# An antibody Fv against a Methylobacterium DUF1488 protein

The surface this antibody covers combines a loop, neighbouring strands and one side of a helix. It belongs to a DUF1488 domain-containing protein from an unclassified Methylobacterium. All structures and binding effects here are model predictions, not experimental findings.

Target sequence: MVRINGGKQAMPLDRSQCGTPRVERGGTYLRWVMRDGDDAVTCRILADTLRELFDGPDADAVDLFLGNQSEVEQAAQERYAAMGAPDGVVELEHIDFI

Starting design: VH: EVKLHQSGAELVNPGASVKISCKAPGYIFNDPYNEWVKQRPGHGLEWIGEIDEELGEINYNEKFKDKATFTADTSSNTAYMQLSSLTSDDSAVYYCAKDALIYWGQGTTVTVSS VL: DIELTQSPSSMYASLGERVTITCKASQDIKNLINWFQQKPGKSPKTLIYHADNLADGVPSRFSGSGSGQDYSLIISSLEFEDMGIYYCLQYKSFSFTFGGGTKLELK

Predicted complex (target, then binder):
């Protein structure tokens, strides 16, 4: 596990009041939006990464996201705090959950 | 207050096309999708589809896949919907919306003459 | 497509009455539902988003509740300005779909 900030820390990304999860690129990616104050931040993860992480090899990616939303959002918060959104996107990978 | 501005009413002949614009002010929305909705008297509200202004991804209601075409011009904060091969069933008020249908345009009335 | 069955299709209610409008989905929509009010000649106005969140500028007499397939819009004490047509929308799955609407009239 990679620890970016020691101890208790603020998490800059908040759940967006109107950002809904969507599949894109023919079901390859799951995408949702989070907030850093007034800034919208796009978050993305491969649908197959969700299926591997949450043991749902044939499951709908939106259902996997919604069923594990707090954990996935926390991973996005931690990656954003460490790396920002260098291409305008917080792109989660398997490593962000270990 | 966030307001979307749509192009004006259209009176068109059957078989023609019409292009409706939807201009957002310089406000940055929480969600990059532009949503399009149809309303006919007695038929309620129907979702037509959406376009992601940043990535170009389009999701259609299957019923409208051969009727509607979406484009967007991010430099002008304007989304467009073109309706083709118009018939009387296409006479309706058309809305655009943003941020998961929280913010709405004023509507554009399209009337297809007989 | 996920069907939304909205009930009632129309109703009469008295000022101060508690009004409940329901929306039943054909499958679990995971609270991905919004509620709108529409007055004659106007655009829809968002009242509730994501099942139970009150939109900015909407009076606190409006609330949303429910989960799974069963959702409700509640007006705790009806006011004259609340007359209009109410719609639910699911945005869990494409194609997004609206309920058939509920026309609310003063008794």
């Amino acid at each position: 596990m990679v620890r970016i900030n020691g101890g208790k820390q603020a998490m800059p990304l908040d759940r967006s009041q109107c950002g809904t999860p969507r599949v894109e690129r023919g079901g390859t990616y799951l995408r949702w939006v989070m907030r850093d104050g007034d800034d919208a931040v796009t978050c993305r993860i491969l649908a197959d990464t969700l299926r591997e992480l949450f043991d749902g090899p044939d499951a709908d990616a939106v259902d996997l996201f919604l069923g594990n939303q707090s954990e996935v959002e926390q991973a996005a918060q931690e990656r954003y705090a460490a790396m920002g959104a260098p291409d305008g996107v917080v792109e989660l990978e398997h490593i962000d959950f270990i | 207050e966030v307001k979307l501005h749509q192009s004006g009413a259209e009176l068109v002949n059957p078989g023609a096309s019409v292009k409706i614009s939807c201009k957002a002010p310089g406000y940055i929305f929480n969600d990059p999708y532009n949503e399009w909705v149809k309303q006919r008297p007695g038929h309620g509200l129907e979702w037509i589809g959406e376009i992601d202004e940043e990535l170009g991804e389009i999701n259609y209601n299957e019923k409208f896949k051969d009727k509607a075409t979406f484009t967007a011009d991010t430099s002008s904060n304007t989304a467009y919907m073109q309706l083709s091969s118009l018939t009387s069933d296409d006479s309706a008020v058309y809305y655009c919306a943003k941020d998961a249908l929280i913010y709405w345009g004023q509507g554009t009335t399209v009337t297809v003459s007989s | 497509d996920i069907e939304l069955t909205q009930s009632p299709s129309s109703m009469y209610a008295s000022l101060g009455e508690r009004v409940t409008i329901t929306c039943k989905a054909s499958q679990d929509i995971k609270n991905l539902i919004n509620w709108f009010q529409q007055k004659p000649g106007k655009s829809p106005k968002t009242l509730i988003y994501h099942a139970d969140n009150l939109a900015d500028g909407v009076p606190s007499r409006f609330s949303g509740s429910g989960s799974g397939q069963d959702y409700s819009l509640i007006i705790s004490s009806l006011e004259f300005e609340d007359m209009g047509i109410y719609y639910c929308l699911q945005y869990k799955s494409f194609s997004f779909t609206f309920g058939g609407g509920t026309k609310l009239e003063l008794k």

Numbering runs sequentially along each chain, without an antibody numbering scheme. Binder residues are marked heavy or light; all others belong to the target. Each new design is built from and compared with the working design, the best so far.

## The central loop and its flanks

Do heavy Asp99→Asn and light Tyr91→Arg weaken or strengthen binding?

Prediction: They weaken it. Heavy Asp99 originally rests against Cys18 and light Tyr91 against Thr20, but the variant cannot be placed reliably. Both replacements add net positive charge, which may be unwelcome near Arg22.

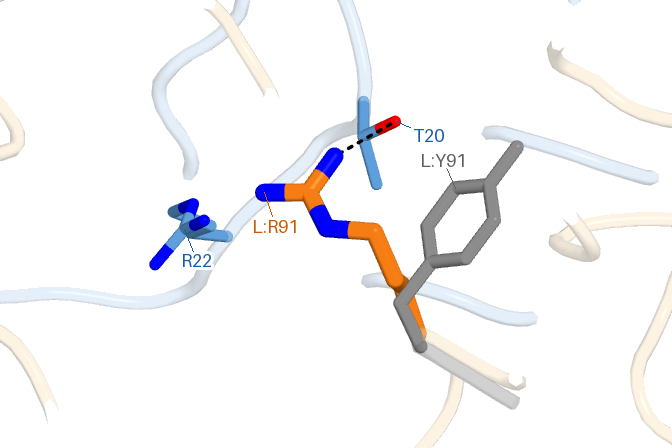
Light Tyr91→Arg near Thr20 and Arg22, with the old side chain gray, the new one orange and target residues blue. The close-ups each come from a single predicted structure, whose polar contacts are dashed; a bond that most other predictions lack is treated as absent in the text.

Would heavy Asn30→Ile, heavy Asp31→Glu and light Phe96→Trp be preferred over the working design?

Prediction: No; neither design binds better. Heavy Glu31 keeps the salt bridge to Arg22 and reaches Val33 and the Thr20 backbone, while light Trp96 packs against Arg22. Heavy position 30 loses Cys18 and Arg35, possibly cancelling those gains.

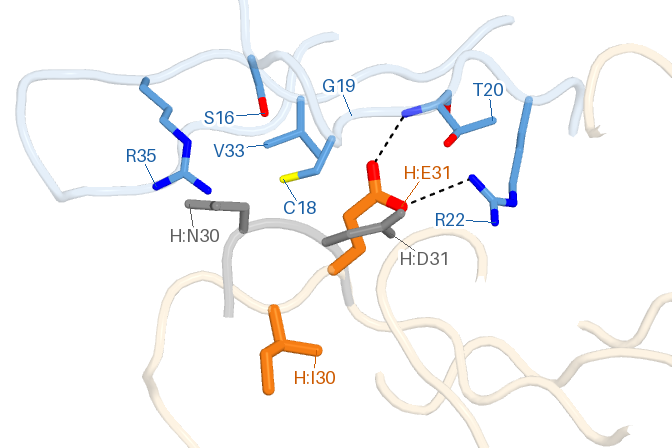
Heavy Asp31→Glu and Asn30→Ile with Cys18, Thr20, Arg22, Val33 and Arg35.

Is the antibody a worse binder after heavy Asn30→Ile, light Lys30→His and light Phe94→His?

Prediction: No, it binds better, and all three carry forward. Heavy Ile30 packs against Arg35 without asparagine's hydrogen bond. Light His30 keeps the Leu66 contact, and light position 94 still only grazes Arg22. These contacts do not explain the gain.

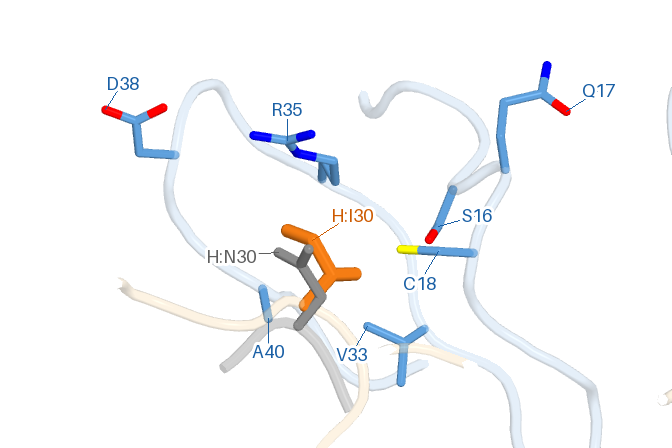
Heavy Asn30→Ile with Cys18, Val33 and Arg35.

Are heavy Ile28→Gly, light Asn31→Asp and light Leu32→Phe harmful or helpful?

Prediction: Neither, apparently. The larger light Phe32 adds Pro21 to its Leu66 contact, but heavy Ile102 leaves Cys18. Heavy position 28 gives up only a faint touch on Asp38, and light position 31 stays unengaged.

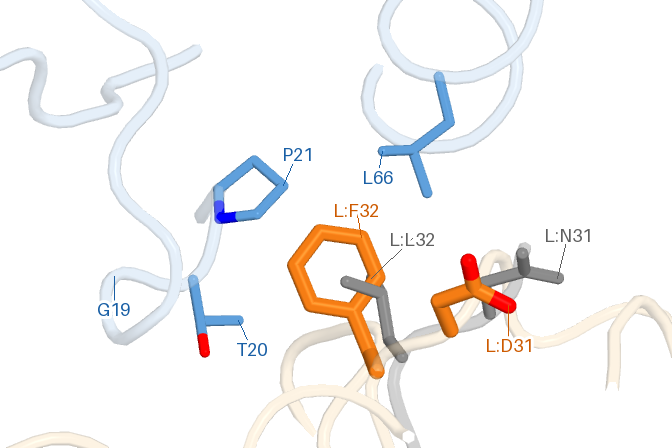
Light Leu32→Phe and Asn31→Asp near Pro21 and Leu66.

## Around Cys18 and Arg22

How should heavy Ile102→Leu rank against the working design?

Prediction: Level with it. Leucine, branched differently, only brushes the Cys18 that isoleucine packs against. Light Tyr49 picks up that contact, perhaps compensating.

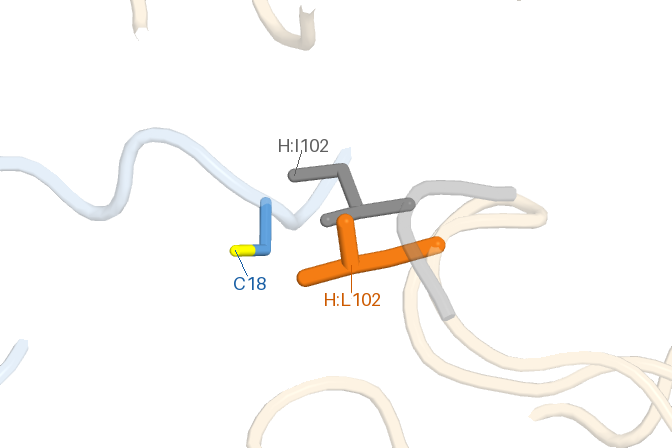
Heavy Ile102→Leu beside Cys18.

Do heavy Ile30→Val, light His30→Leu and light Phe96→Trp weaken or strengthen binding?

Prediction: They weaken it greatly, leaving no dependable binding pose. The original residues meet Arg35, Leu66 and, faintly, Thr20 and Arg22, respectively. Light Trp96 appears earlier without a net penalty, so suspicion leans toward the other replacements.

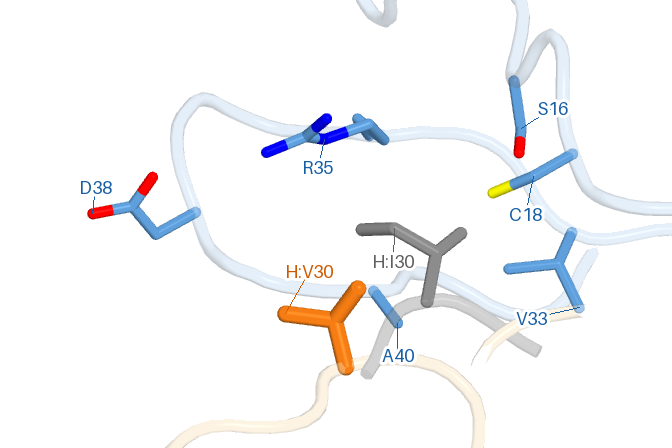
Heavy Ile30→Val near Val33 and Arg35, overlaid on the earlier pose.

Would heavy Asp99→Glu be preferred for engaging the target?

Prediction: No; the two are about equal. Either acid packs against Cys18, suggesting that this CDR-H3 position has room for an extra methylene with its charge preserved.

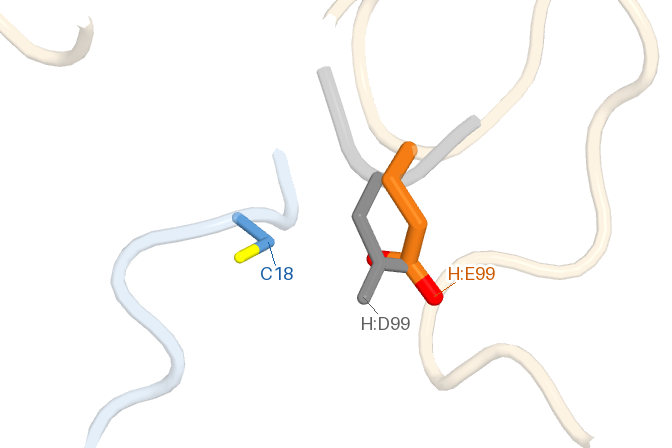
Heavy Asp99→Glu beside Cys18.

Is the antibody a worse binder after heavy Glu50→Gln?

Prediction: Yes, far worse. This CDR-H2 glutamate packs against Arg22 and forms a salt bridge with it; the glutamine variant has no convincing pose. Since glutamine is nearly the same shape, the negative charge is probably what matters.

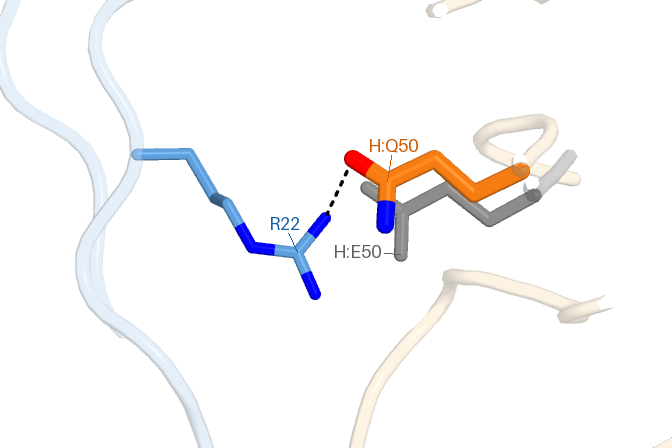
Heavy Glu50→Gln beside Arg22.

Are heavy Ile28→Gly, heavy Asp31→Glu and light Phe96→Trp harmful or helpful?

Prediction: Helpful, apparently, and they join the working design. The longer heavy Glu31 retains Arg22, packs against Cys18 and Val33, and hydrogen-bonds to the Thr20 backbone. Light Trp96 lays its broader ring against Arg22, while heavy Gly28 makes no lasting contact. Each has appeared in a neutral combination, so the benefit seems to depend on context.

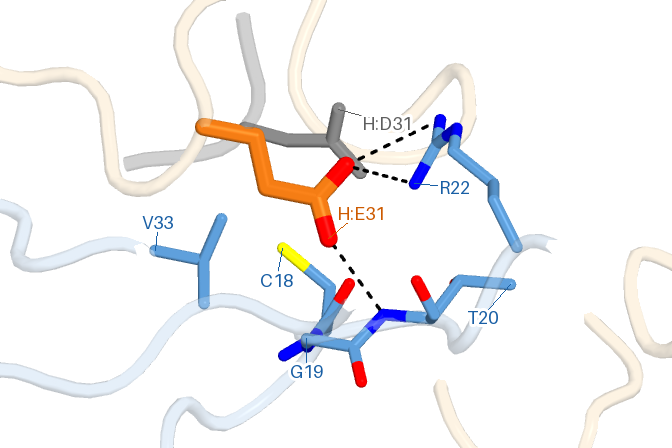
Heavy Asp31→Glu with Cys18, Thr20, Arg22 and Val33.

How should heavy Phe29→Val, heavy Asp99→Tyr and light Leu32→Met rank against the working design?

Prediction: Far below it. Heavy position 29 loses a backbone hydrogen bond to Arg35 and the pose shifts, although heavy Tyr99 still meets Cys18 and light Met32 reaches Pro21 as well as Leu66. Shrinking the phenylalanine may unsettle CDR-H1, but the lost acid could also matter.

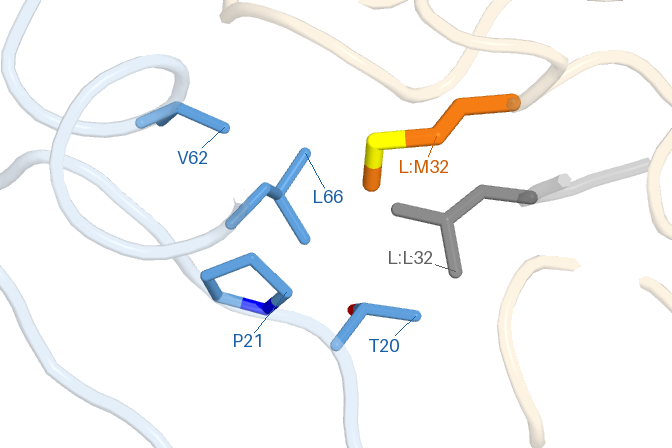
Light Leu32→Met near Pro21 and Leu66.

Does heavy Ala100→Ser weaken or strengthen binding?

Prediction: It strengthens it, and the serine stays. Alanine grazes Cys18 and Thr20; serine grazes Gly19, Thr20 and Arg22, and heavy Glu50 gains packing against Arg22. A small hydroxyl may suit this polar spot, though such light contacts leave the cause uncertain.

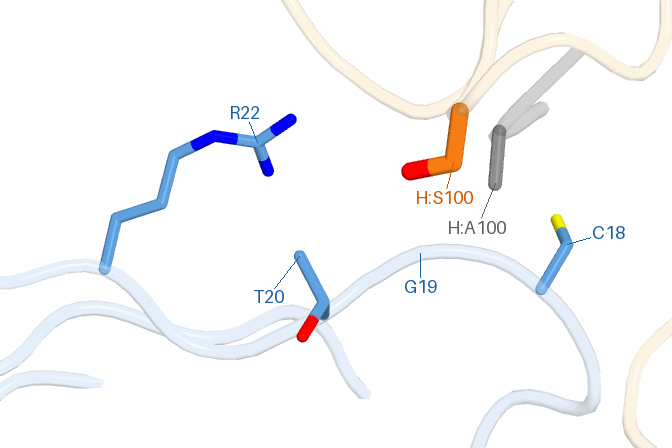
Heavy Ala100→Ser with Cys18, Gly19, Thr20 and Arg22.

## The light-chain loops and the Glu24 edge

Would light Leu32→Phe, light His94→Leu and light Ser95→Pro be preferred over the working design?

Prediction: No, the working design binds far better. Light Phe32 adds Thr20 and Pro21 to Leu66, while light positions 94 and 95 remain marginal. Elsewhere, heavy Glu54 loses its salt bridge to Arg31 and light Tyr49 leaves Gln17. Proline might distort CDR-L3, but its effect is not isolated.

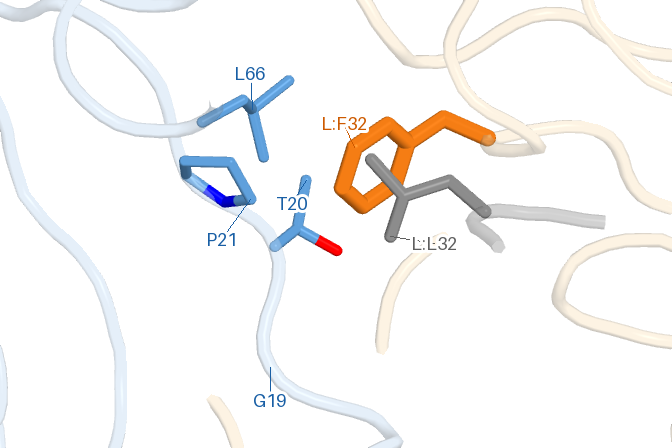
Light Leu32→Phe with Thr20, Pro21 and Leu66.

Is the antibody a worse binder after heavy Asp52→Asn and light Ala55→Gly?

Prediction: No, it binds better, and both are kept. Heavy Asp52 forms a salt bridge with Arg31 but lies close to the like-charged Glu24. Neutral asparagine trades that bridge for a hydrogen bond to Glu24, against which heavy Leu55 now packs. Relieved repulsion is a plausible cause, although light Gly55, which makes no stable contact, could help indirectly.

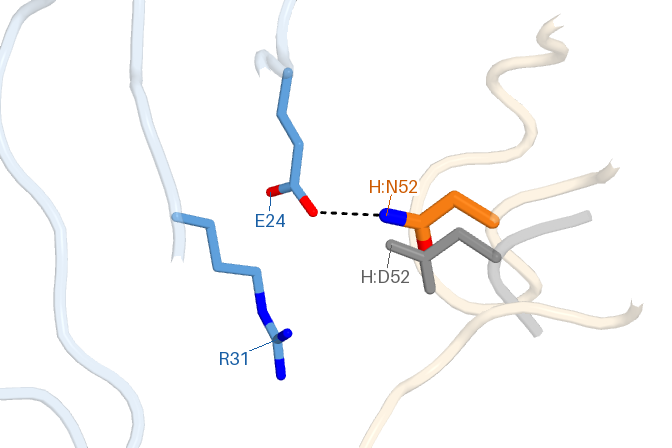
Heavy Asp52→Asn with Glu24 and Arg31.

Are light His50→Ala, light Asn53→Lys and light Tyr91→Leu harmful or helpful?

Prediction: Harmful, apparently. Light His50 and light Asn53 each pack against and hydrogen-bond to Gln17, and neither replacement holds on to it. Light Leu91 keeps the backbone hydrogen bond to Thr20 but loses the ring's packing. Any of these losses could contribute.

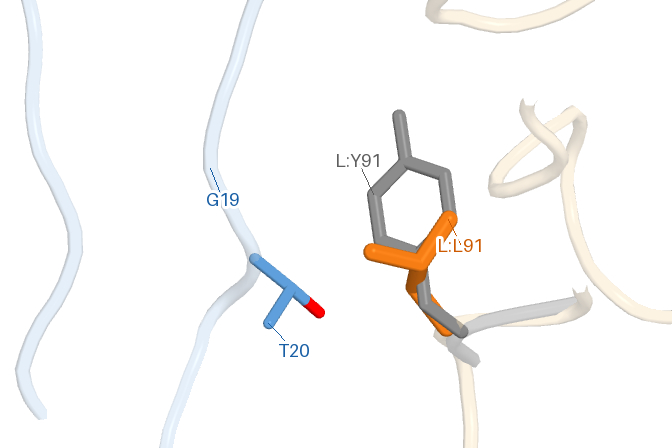
Light Tyr91→Leu beside Gly19 and Thr20.

How should heavy Tyr33→Lys, heavy Glu35→Ser and light Lys92→Gln rank against the working design?

Prediction: Far below it, with no trustworthy pose. Heavy Tyr33 packs against Arg22 and hydrogen-bonds to Glu24, heavy Glu35 pairs with Arg22, and light Lys92 pairs with Asp63 while touching Leu66. Removing two salt bridges and putting a positive charge near Arg22 probably all count against it.

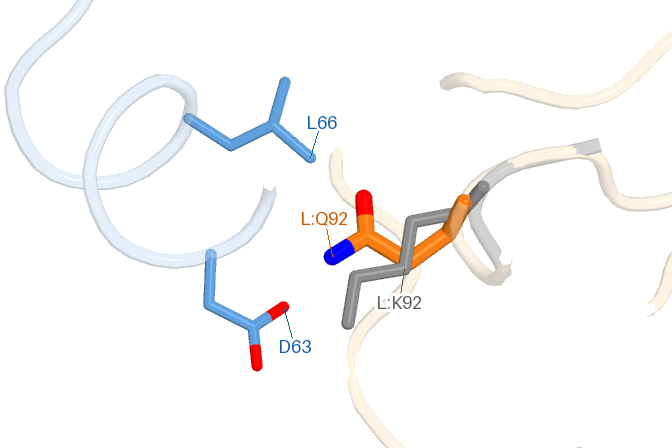
Light Lys92→Gln near Asp63 and Leu66, overlaid on the earlier pose.

Does light Tyr91→Arg, on its own, weaken or strengthen binding?

Prediction: It weakens it greatly. Arginine hydrogen-bonds to Thr20, but tyrosine's packing and backbone hydrogen bond there disappear. The leucine variant also loses that packing, suggesting that the ring matters in its own right.

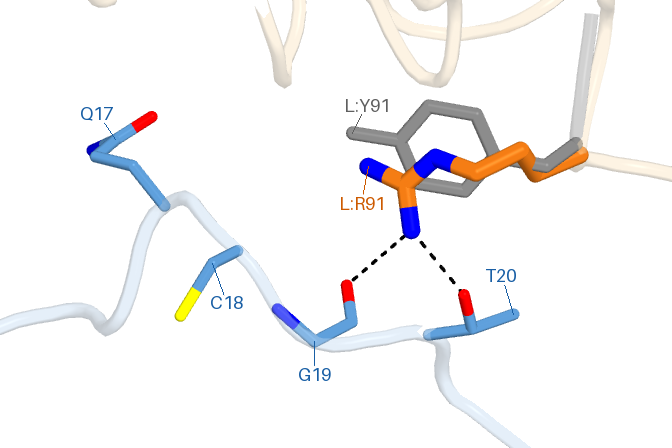
Light Tyr91→Arg with Gln17, Cys18, Gly19 and Thr20.

Would heavy Pro32→Gly, heavy Leu55→Tyr and heavy Ile102→Val be preferred over the working design?

Prediction: No, the working design binds far better, and the variant's placement is uncertain. The original residues pack against Arg31, Glu24 and Cys18, respectively. Glycine may loosen CDR-H1, tyrosine may crowd the edge and valine may fall short, but these effects cannot be separated.

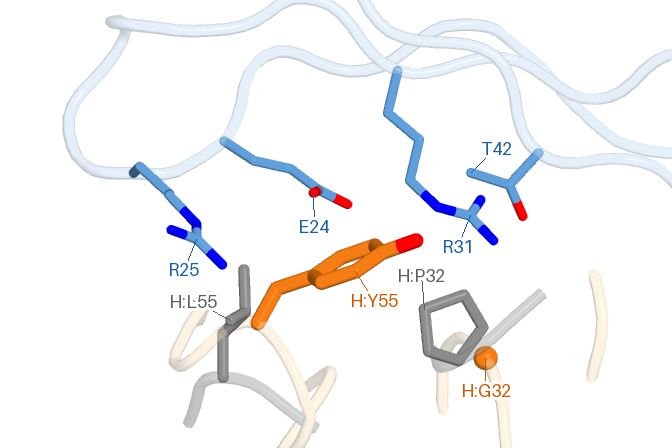
Heavy Leu55→Tyr and Pro32→Gly near Glu24, Arg25 and Arg31, overlaid on the earlier pose.

## What this surface wants from a binder

The best design overall is the one completed by heavy Asp52→Asn and light Ala55→Gly. It is predicted to bind far better than the starting design, with a confidently modelled interface.

Final design: VH: EVKLHQSGAELVNPGASVKISCKAPGYGFIEPYNEWVKQRPGHGLEWIGEINEELGEINYNEKFKDKATFTADTSSNTAYMQLSSLTSDDSAVYYCAKDSLIYWGQGTTVTVSS VL: DIELTQSPSSMYASLGERVTITCKASQDIHNLINWFQQKPGKSPKTLIYHADNLGDGVPSRFSGSGSGQDYSLIISSLEFEDMGIYYCLQYKSHSWTFGGGTKLELK

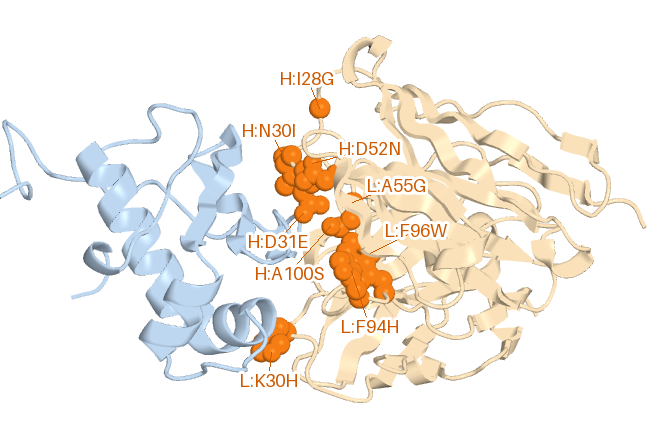
The final complex, with the target pale blue, the binder pale orange and side chains that differ from the start as orange spheres.

The predictions favor surrounding Arg22 with acids at heavy 31, 35 and 50 and aromatic rings at heavy 33 and light 96. The clearest single-replacement evidence supports glutamate at heavy 50, tyrosine at light 91 against Thr20, and serine over alanine at heavy 100.

With less certainty, they favor a neutral hydrogen-bonding partner for Glu24 at heavy 52, polar partners for Gln17 at light 50 and 53, and lysine at light 92 for Asp63. Isoleucines at heavy 30 and 102 cover Cys18, while light His30 and light Leu32 cover Leu66. Heavy 99 accepts either acid, and heavy 102 tolerates leucine.

The modelled results argue against stripping negative charge from Arg22's partners, putting arginine at light 91, or giving up the Gln17 hydrogen bonds. Extra packing from light 32 brings no predicted gain in any combination tried.